The target is MraZ, the division/cell wall cluster transcriptional repressor, from Rhodobacterales.

Target sequence: MTRRRFIGEEHLKVDAKGRMSIPAPFRRVLDAGDPDRESGSMPSMVIVQEDTRKDCLQCYTVEAMQEIQEMVEEMPLGSDEQKVMEQIYFMGATELTIDDTGRIVLSAKLRDKIGVTPNSELVLAGAGKNFRIWRPEAYQAEQVDTVKEWLDAQPKDFDPRSLLQEMQKQRRQRDAGGEA

Starting minibinder: MSADEKKLMKPLRKFLEKAEKRFAKVAKKMAKSGKKGSDEDEDYIKKLARLAKRIARLARLLARF

Modelled complex:
Amino acid sequence: MTRRRFIGEEHLKVDAKGRMSIPAPFRRVLDAGDPDRESGSMPSMVIVQEDTRKDCLQCYTVEAMQEIQEMVEEMPLGSDEQKVMEQIYFMGATELTIDDTGRIVLSAKLRDKIGVTPNSELVLAGAGKNFRIWRPEAYQAEQVDTVKEWLDAQPKDFDPRSLLQEMQKQRRQRDAGGEA
Amino acid sequence: MSADEKKLMKPLRKFLEKAEKRFAKVAKKMAKSGKKGSDEDEDYIKKLARLAKRIARLARLLARF
Repeated sequence: MTRRRFIGEEHLKVDAKGRMSIPAPFRRVLDAGDPDRESGSMPSMVIVQEDTRKDCLQCYTVEAMQEIQEMVEEMPLGSDEQKVMEQIYFMGATELTIDDTGRIVLSAKLRDKIGVTPNSELVLAGAGKNFRIWRPEAYQAEQVDTVKEWLDAQPKDFDPRSLLQEMQKQRRQRDAGGEA
Repeated sequence: MSADEKKLMKPLRKFLEKAEKRFAKVAKKMAKSGKKGSDEDEDYIKKLARLAKRIARLARLLARF
């Protein structure tokens, strides 16, 4: 059922207590991605604190997070890779319910993680099955400028859609490789 | 119990508690609204089945510890 995607970016403010609105387009995705709640209730969302490398929060629908957690459970039991994924998607995960005014409360810990001060601005950036919450300066540096630098390094006539065409070709090769 | 296992138990218990609370709320709604065999009743049954599966998976993870 989860064909809805988080798309675009939204600029908003967080108040002194950490309250922030979730934009209506993003709420619709969260609503669709939380089918197993009682009728008429507000959807929940799951926030993952990114590990040490990124200055954003990754936000998922309930359904998307459950799928990730199930895949982590299926990894080789007790492996180093499973332990890392458990740290990210269980220990680093917090489930929040959107209130009846369409808002969530970011805890002080979550605000500190991304460097947001009271009454400051946030950027919410859709990334398909998740969205990210950024301080504006970090969004500019880590997403906007990085993407621009990468594209500028490509040939003048480079078409980014060629990356998708190559991925599709590789899938067909694996699928056509036969099944015994 | 290792330190890594102790760190995992708390969030697993939180996810399990939330799933159990959702199960109870959906079951309560079904009991109040349901006509036996209606489309609405079938929707509640499907939700409860998925929640029960989620609860069972979380409980198995906790049982490792």

Every structure and outcome here comes from computer prediction, and none has been measured at the bench.

The first round makes three swaps in the binder, F15→W + K29→R + L61→M, and together they are predicted to stabilize the complex. In helix 1, F15 rested only against the target's A93. The larger tryptophan also reaches V46, F90 and E95 and hydrogen bonds to the backbone of F90, as an indole can and a phenyl ring cannot. In helix 2, M61 keeps the leucine's contact with the target's E73 and extends to F90. R29 only grazes the target's E38 and S39, where the lysine had a firmer hold. Elsewhere, the binder's L8 and P11 come away from F90, and its R22 loses a hydrogen bond to S44. The tryptophan looks like the main gain, though this round cannot separate the swaps. All three go into the working design.

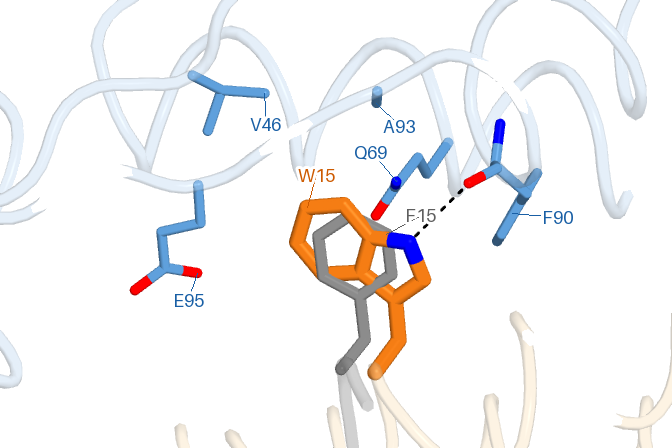
F15→W beside the target's V46, Q69, F90, A93 and E95, with the old side chain in gray, the new one in orange and target residues in blue. In every panel, a dashed line is a polar contact in that particular model; some don't hold up in repeat predictions, and the text doesn't count them.

Next comes R22→A + R29→I + R50→L, which is predicted to destabilize the complex severely. The binder's R22 formed salt bridges with the target's D34 and E95, R50 paired with D36, and R29 lay at the edge of E38 and S39. The variant cannot be placed on the target with confidence, so there are no new contacts to read. Taking so much positive charge away from an acidic surface is a plausible cause, but the blame cannot be pinned on one arginine. The working design keeps them all.

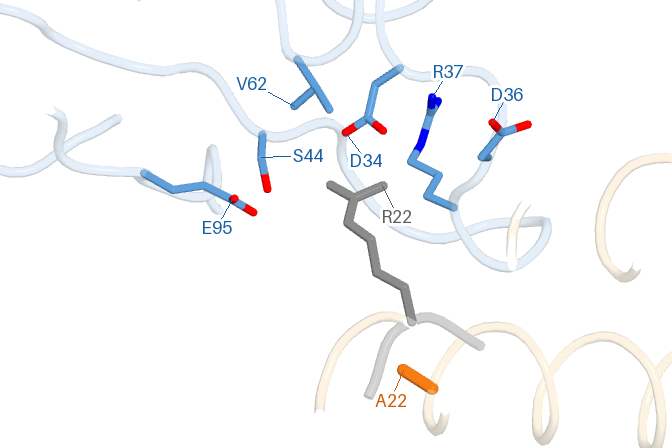
R22→A, overlaid on the earlier design's pose, with the target's D34, D36, R37, S44, V62 and E95.

With L12→I + Y44→R + M61→T, the prediction is a much less stable complex. The binder's L12 and M61 both lay against the target's F90, M61 also met E73, and Y44 just brushed S39. Again no reliable binding mode emerges. Isoleucine and threonine branch at the β carbon, which suits a helix less well, and threonine is much shorter than methionine. The packing around F90 may therefore suffer, although the arginine could contribute too. None of these swaps is kept.

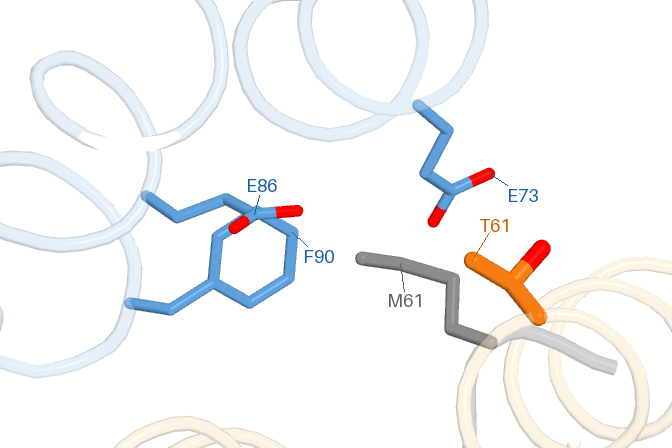
M61→T, superimposed on the earlier design's pose, near the target's E73, E86 and F90.

Round four tries D4→F alone, and it is predicted to stabilize the complex. The aspartate, near the start of the binder's helix 1, had no lasting contact with the target. Phenylalanine lies against the target's K83, E86 and M91. An aromatic ring can pack on methionine and on the aliphatic stems of charged residues, so the swap probably extends the nonpolar contact that the binder's L8 already makes here. Removing a negative charge near E86 may help as well. F4 joins the working design.

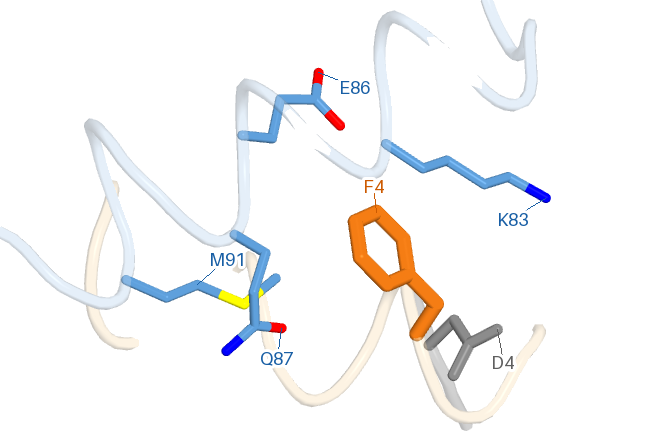
D4→F with the target's K83, E86, Q87 and M91.

R60→L, in helix 2, leaves the predicted stability essentially unchanged. The arginine made a salt bridge with the target's E73, and the leucine makes no persistent contact at all. The binder's R57 also pairs with E73, which may be why this bridge can be spared. With nothing gained, the working design retains R60.

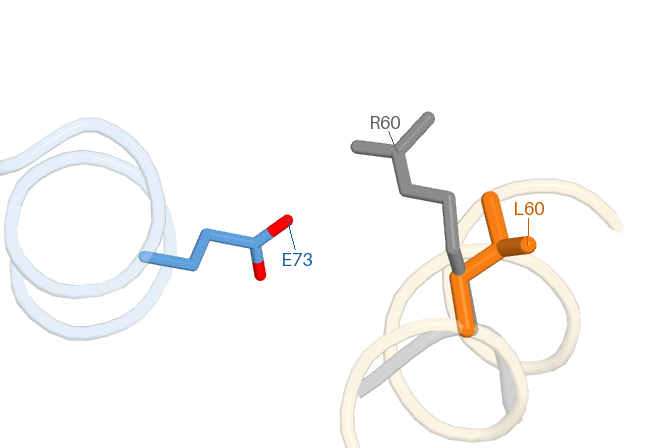
R60→L and the target's E73.

The single swap R29→Y is predicted to destabilize the complex sharply. In the current model of the working design, R29 has settled into a salt bridge with the target's E38 and a hydrogen bond to the backbone of S39. With tyrosine there, the binder has no dependable position on the target. A rigid, neutral ring cannot replace the charge pairing and may fit this loop poorly, though the effect is surprisingly large for a residue whose contacts vary between models. R29 stays.

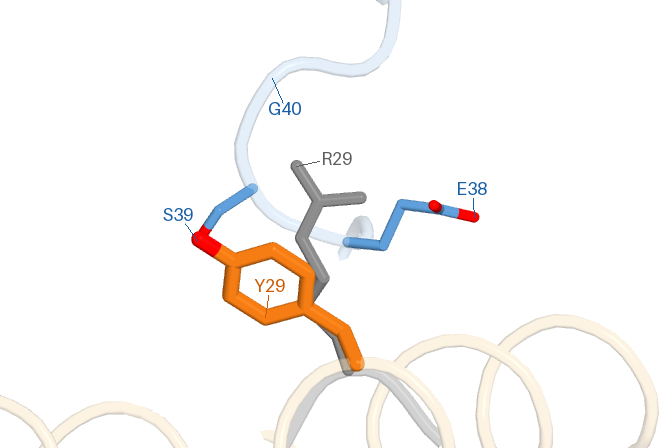
R29→Y, laid over the earlier design's pose, beside the target's E38, S39 and G40.

Round seven combines L8→R + K47→L + R57→F, and a large loss of stability is predicted. The binder's L8 packed against the target's E86 and M91, while K47 lay along D36 and hydrogen bonded to the backbone of R37. R57 leaned on E70 and E73 and formed salt bridges with E73 and E74. The variant's placement is too uncertain to interpret. The swaps put a charge next to a methionine and nonpolar groups next to carboxylates, and any of those mismatches could be responsible. All are dropped.

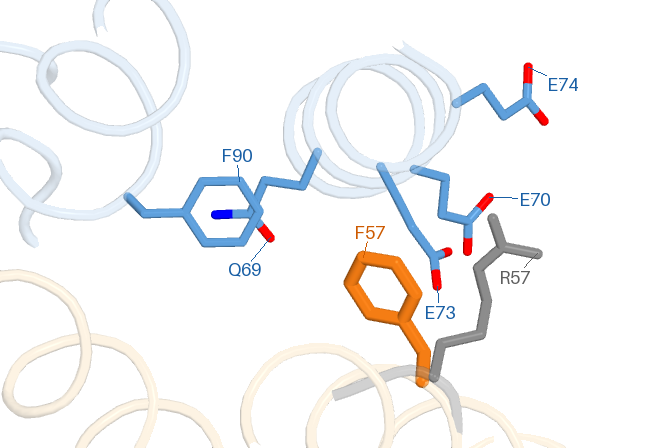
R57→F among the target's Q69, E70, E73, E74 and F90.

R29→F + R54→K + R64→W is likewise predicted to be strongly destabilizing, and yields no trustworthy arrangement of the two chains. Phenylalanine cannot make R29's polar contacts with the target's E38 and S39. The binder's R54 lay against Q66 and hydrogen bonded to Q69, and lysine keeps its charge but lacks the broad guanidinium group. R64 had only a glancing contact with the target's L77. The earlier tyrosine result makes the ring at position 29 a suspect, without clearing the other swaps. The working design is unchanged.

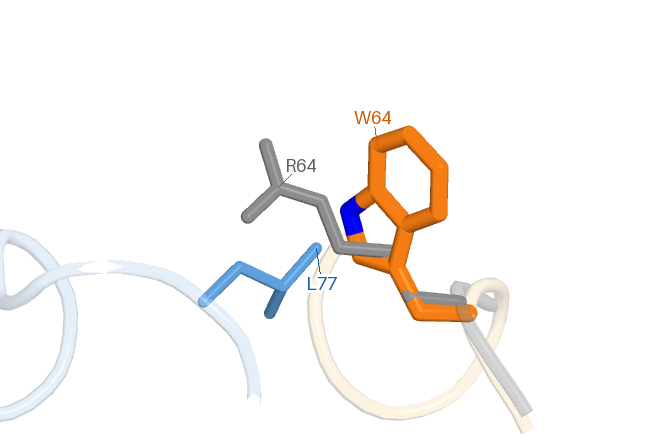
R64→W, overlaid on the earlier design's pose, next to the target's L77.

For L8→H + R29→Y + L58→I, the computed complex is far less stable. The binder's L8 sat against the target's E86 and M91, R29 held E38 and S39, and L58 was only marginally in touch with F90. The modelling gives no convincing placement for this variant. Since R29→Y had a similar effect by itself, it could account for the whole result, and we learn little about the other two swaps. The set is discarded.

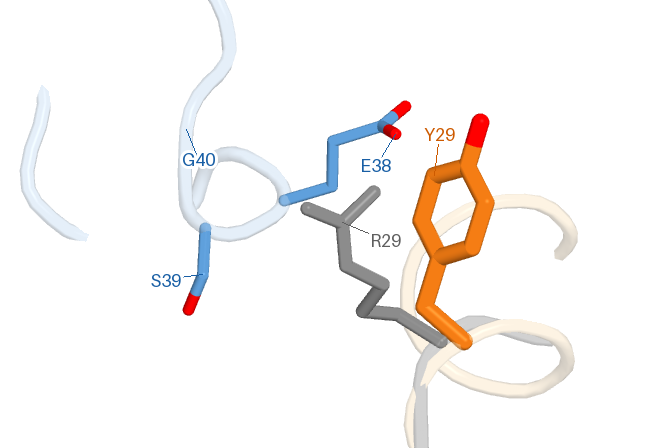
R29→Y from this combination, superimposed on the earlier design's pose, with the target's E38, S39 and G40.

Round ten makes the swap V26→K, which is predicted to destabilize the complex markedly. The binder's valine nestled against R37 and E38 in the target's loop, and with lysine the binding mode becomes uncertain. An extra positive charge might seem welcome beside E38, but it would also sit close to R37, and a long charged chain may not fit where a compact nonpolar one did. The acidity of the wider surface seems a poor guide to this particular spot. V26 remains.

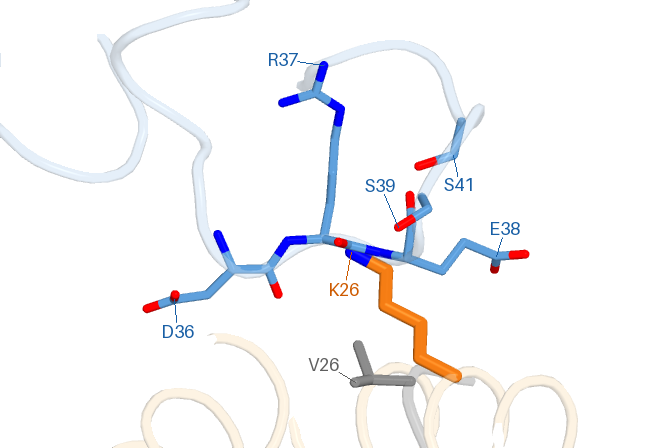
V26→K, laid over the earlier design's pose, with the target's D36, R37, E38, S39 and S41.

A steep fall in stability is predicted for R54→H. From the binder's helix 2, the arginine stretched along the target's Q66 and hydrogen bonded to Q69. The histidine variant finds no well-defined position. Histidine is shorter and mostly uncharged, so it probably cannot span the same gap or complement the acidic target helix. Because this swap comes alone, it shows that position 54 is sensitive even without a salt bridge. The arginine is retained.

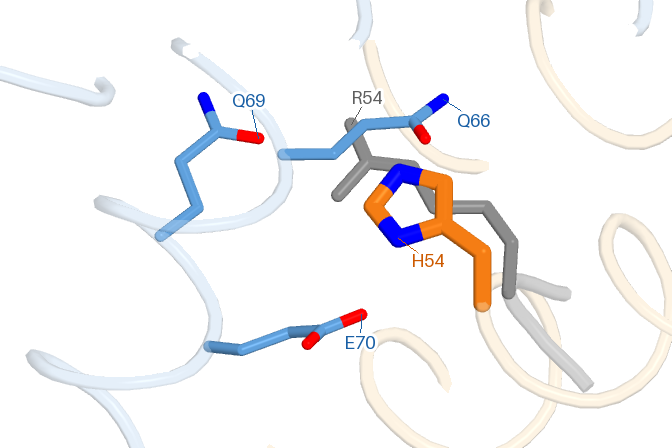
R54→H facing the target's Q66, Q69 and E70.

L8→H, now on its own, is predicted to destabilize the complex substantially. Here the new contacts can be read: histidine still meets the target's E86 and M91, as leucine did, and adds a hydrogen bond to E86. However, the binder's F4 loses M91 and its W15 loses E95. The likely reading is that a polar ring disturbs the seating of helix 1, and that an exposed hydrogen bond does not repay the lost packing. The working design keeps L8.

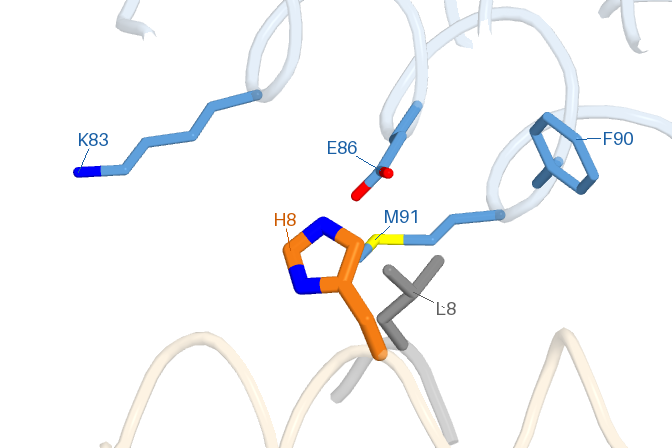
L8→H with the target's K83, E86, F90 and M91.

Round thirteen tries P11→A, and it is predicted to stabilize the complex greatly. Both residues rest against the target's M91, so the contacts do not explain the gain. The backbone offers a possible reason. Proline lacks an amide hydrogen and tends to bend a helix, whereas alanine strongly favors one. A more regular helix 1 may present the binder's F4, L8, L12 and W15 to the target more steadily. A11 is carried into the working design.

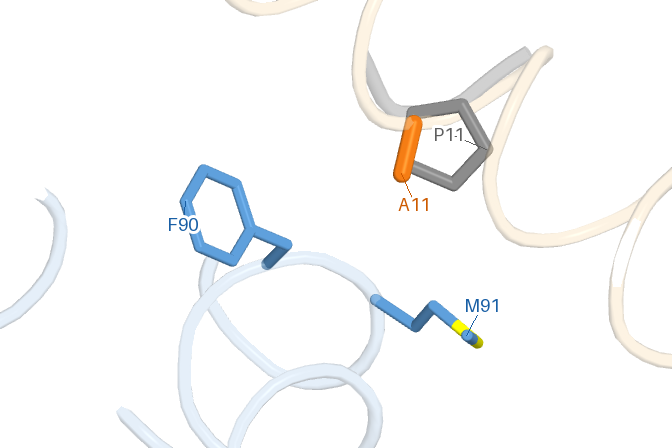
P11→A beside the target's F90 and M91.

The complex is predicted to become much less stable with R22→H. The binder's arginine bridged the target's D34 and E95 and hydrogen bonded to the backbone of D36. Histidine keeps that backbone bond and packs against D36, but both salt bridges disappear. Other binder residues loosen too: W15 loses its packing on F90, V26 on R37, and L51 on D36. This suggests that the length and charge of R22 help to seat the whole binder, which fits the earlier result when alanine was one of several swaps. R22 stays in place.

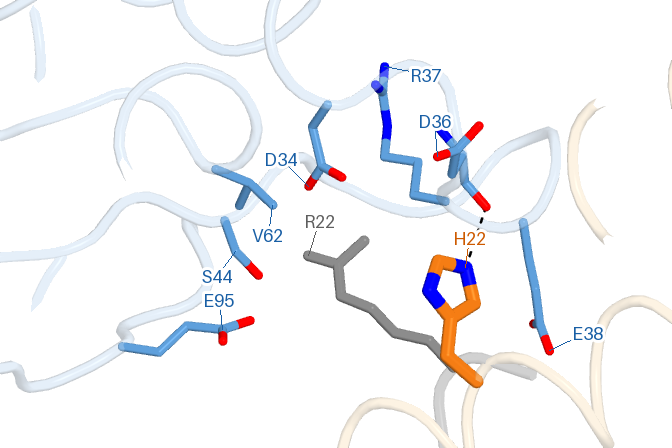
R22→H with the target's D34, D36, R37, E38, S44, V62 and E95.

V26→I + S33→V + D39→A is predicted to make no real difference to stability. Isoleucine sits against the target's R37 just as valine did, and the binder's positions 33 and 39 stay clear of the target before and after. The binder's K25 loses its contact with E38, at no evident net cost. A conservative swap and two changes off the interface seem to be tolerated, but they are not adopted.

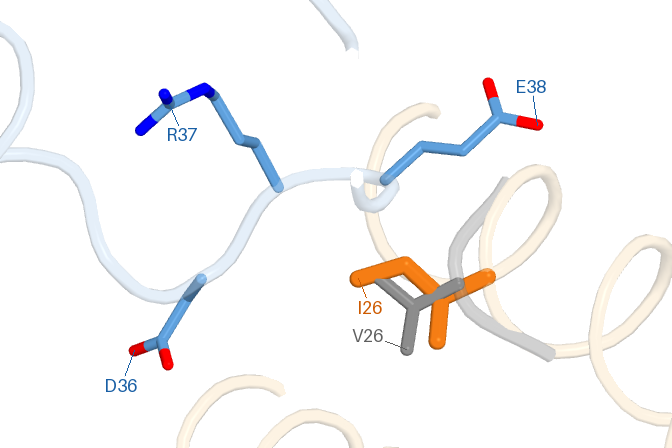
V26→I from this combination, near the target's D36, R37 and E38.

Round sixteen makes W15→T, and the prediction is a major destabilization. Tryptophan covered the target's V46, F90, A93 and E95 and bonded to the F90 backbone, whereas threonine retains only some packing on F90. The binder shifts on the target. Its F4 trades K83 for Q87, K18 goes from packing on E95 to a salt bridge with it, and R22 gains packing on D36 but loses its bridge to D34. These adjustments apparently cannot make up for the missing ring, which supports the idea that W15 is an anchor. The tryptophan is kept.

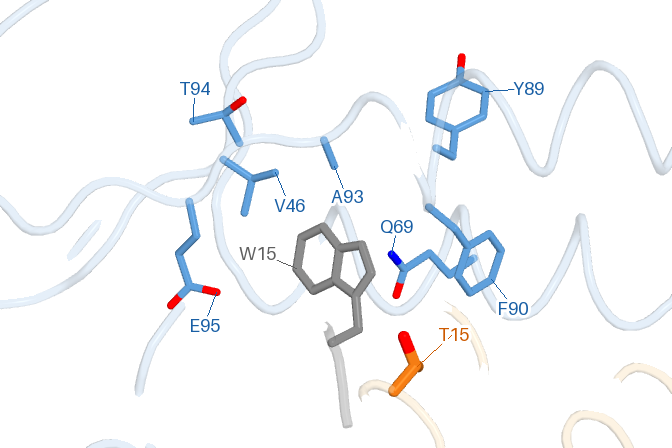
W15→T with the target's V46, Q69, Y89, F90, A93, T94 and E95.

Taken alone, V26→I is predicted neither to stabilize nor to destabilize the complex appreciably. Isoleucine keeps the valine's contact with the target's R37 and also reaches E38, to no clear benefit. Set beside the lysine result, this suggests that the position accepts a slightly larger nonpolar group much more readily than a long charged one. The working design keeps valine.

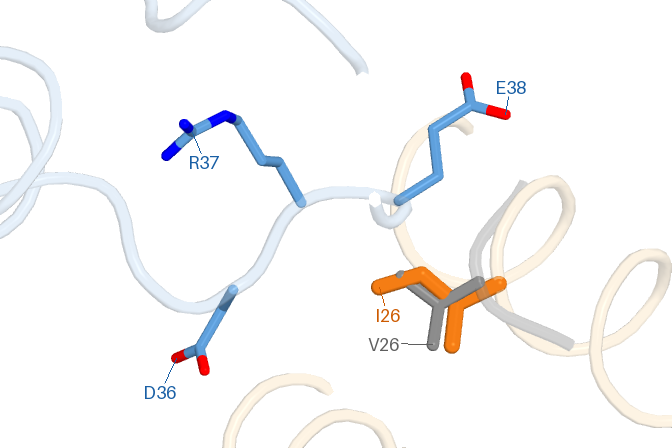
V26→I as a single swap, with the target's D36, R37 and E38.

The best design is the one from round thirteen, which carries D4→F + P11→A + F15→W + K29→R + L61→M. Its interface is modelled with confidence, and it is predicted to form a far more stable complex than the starting binder.

Final sequence: MSAFEKKLMKALRKWLEKAEKRFAKVAKRMAKSGKKGSDEDEDYIKKLARLAKRIARLARMLARF

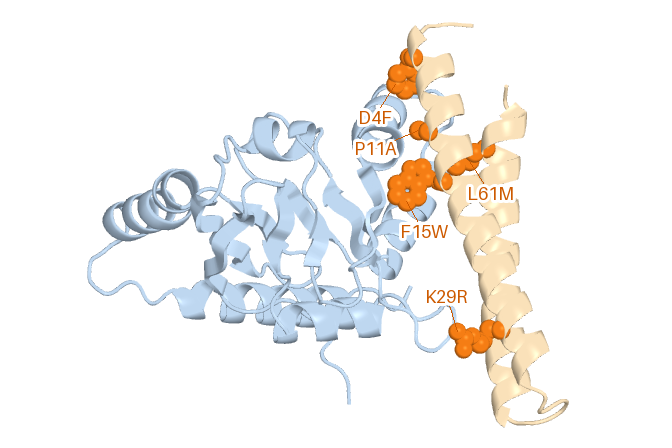
The whole final complex, with the target in pale blue, the binder in pale orange and the side chains that differ from the start as orange spheres.

For this target, the predictions favor a helical binder that covers the nonpolar patch around MraZ's F90 and M91 and meets the neighboring acidic residues with long, basic side chains. On the patch, that means an aromatic ring at binder position 4, leucine at 8 and tryptophan at 15, with helix-friendly alanine in place of proline at 11. L12 and M61 complete the packing on F90, though neither was tested alone.

Among the polar contacts, the predictions most clearly favor arginine at binder position 22, for the target's D34 and E95, and at 54, for Q66 and Q69. Arginine also fares much better than tyrosine at 29, although it makes no steady contact in the final model. The binder's K47 and R50 at D36, and R57 at E73 and E74, look well matched but were only changed in combinations, while R60 appears dispensable. Position 26 suits valine or isoleucine against the target's R37. The predictions argue against shrinking W15, putting histidine at 8, 22 or 54, placing lysine at 26 or an aromatic ring at 29, and stripping several basic residues from the interface at once.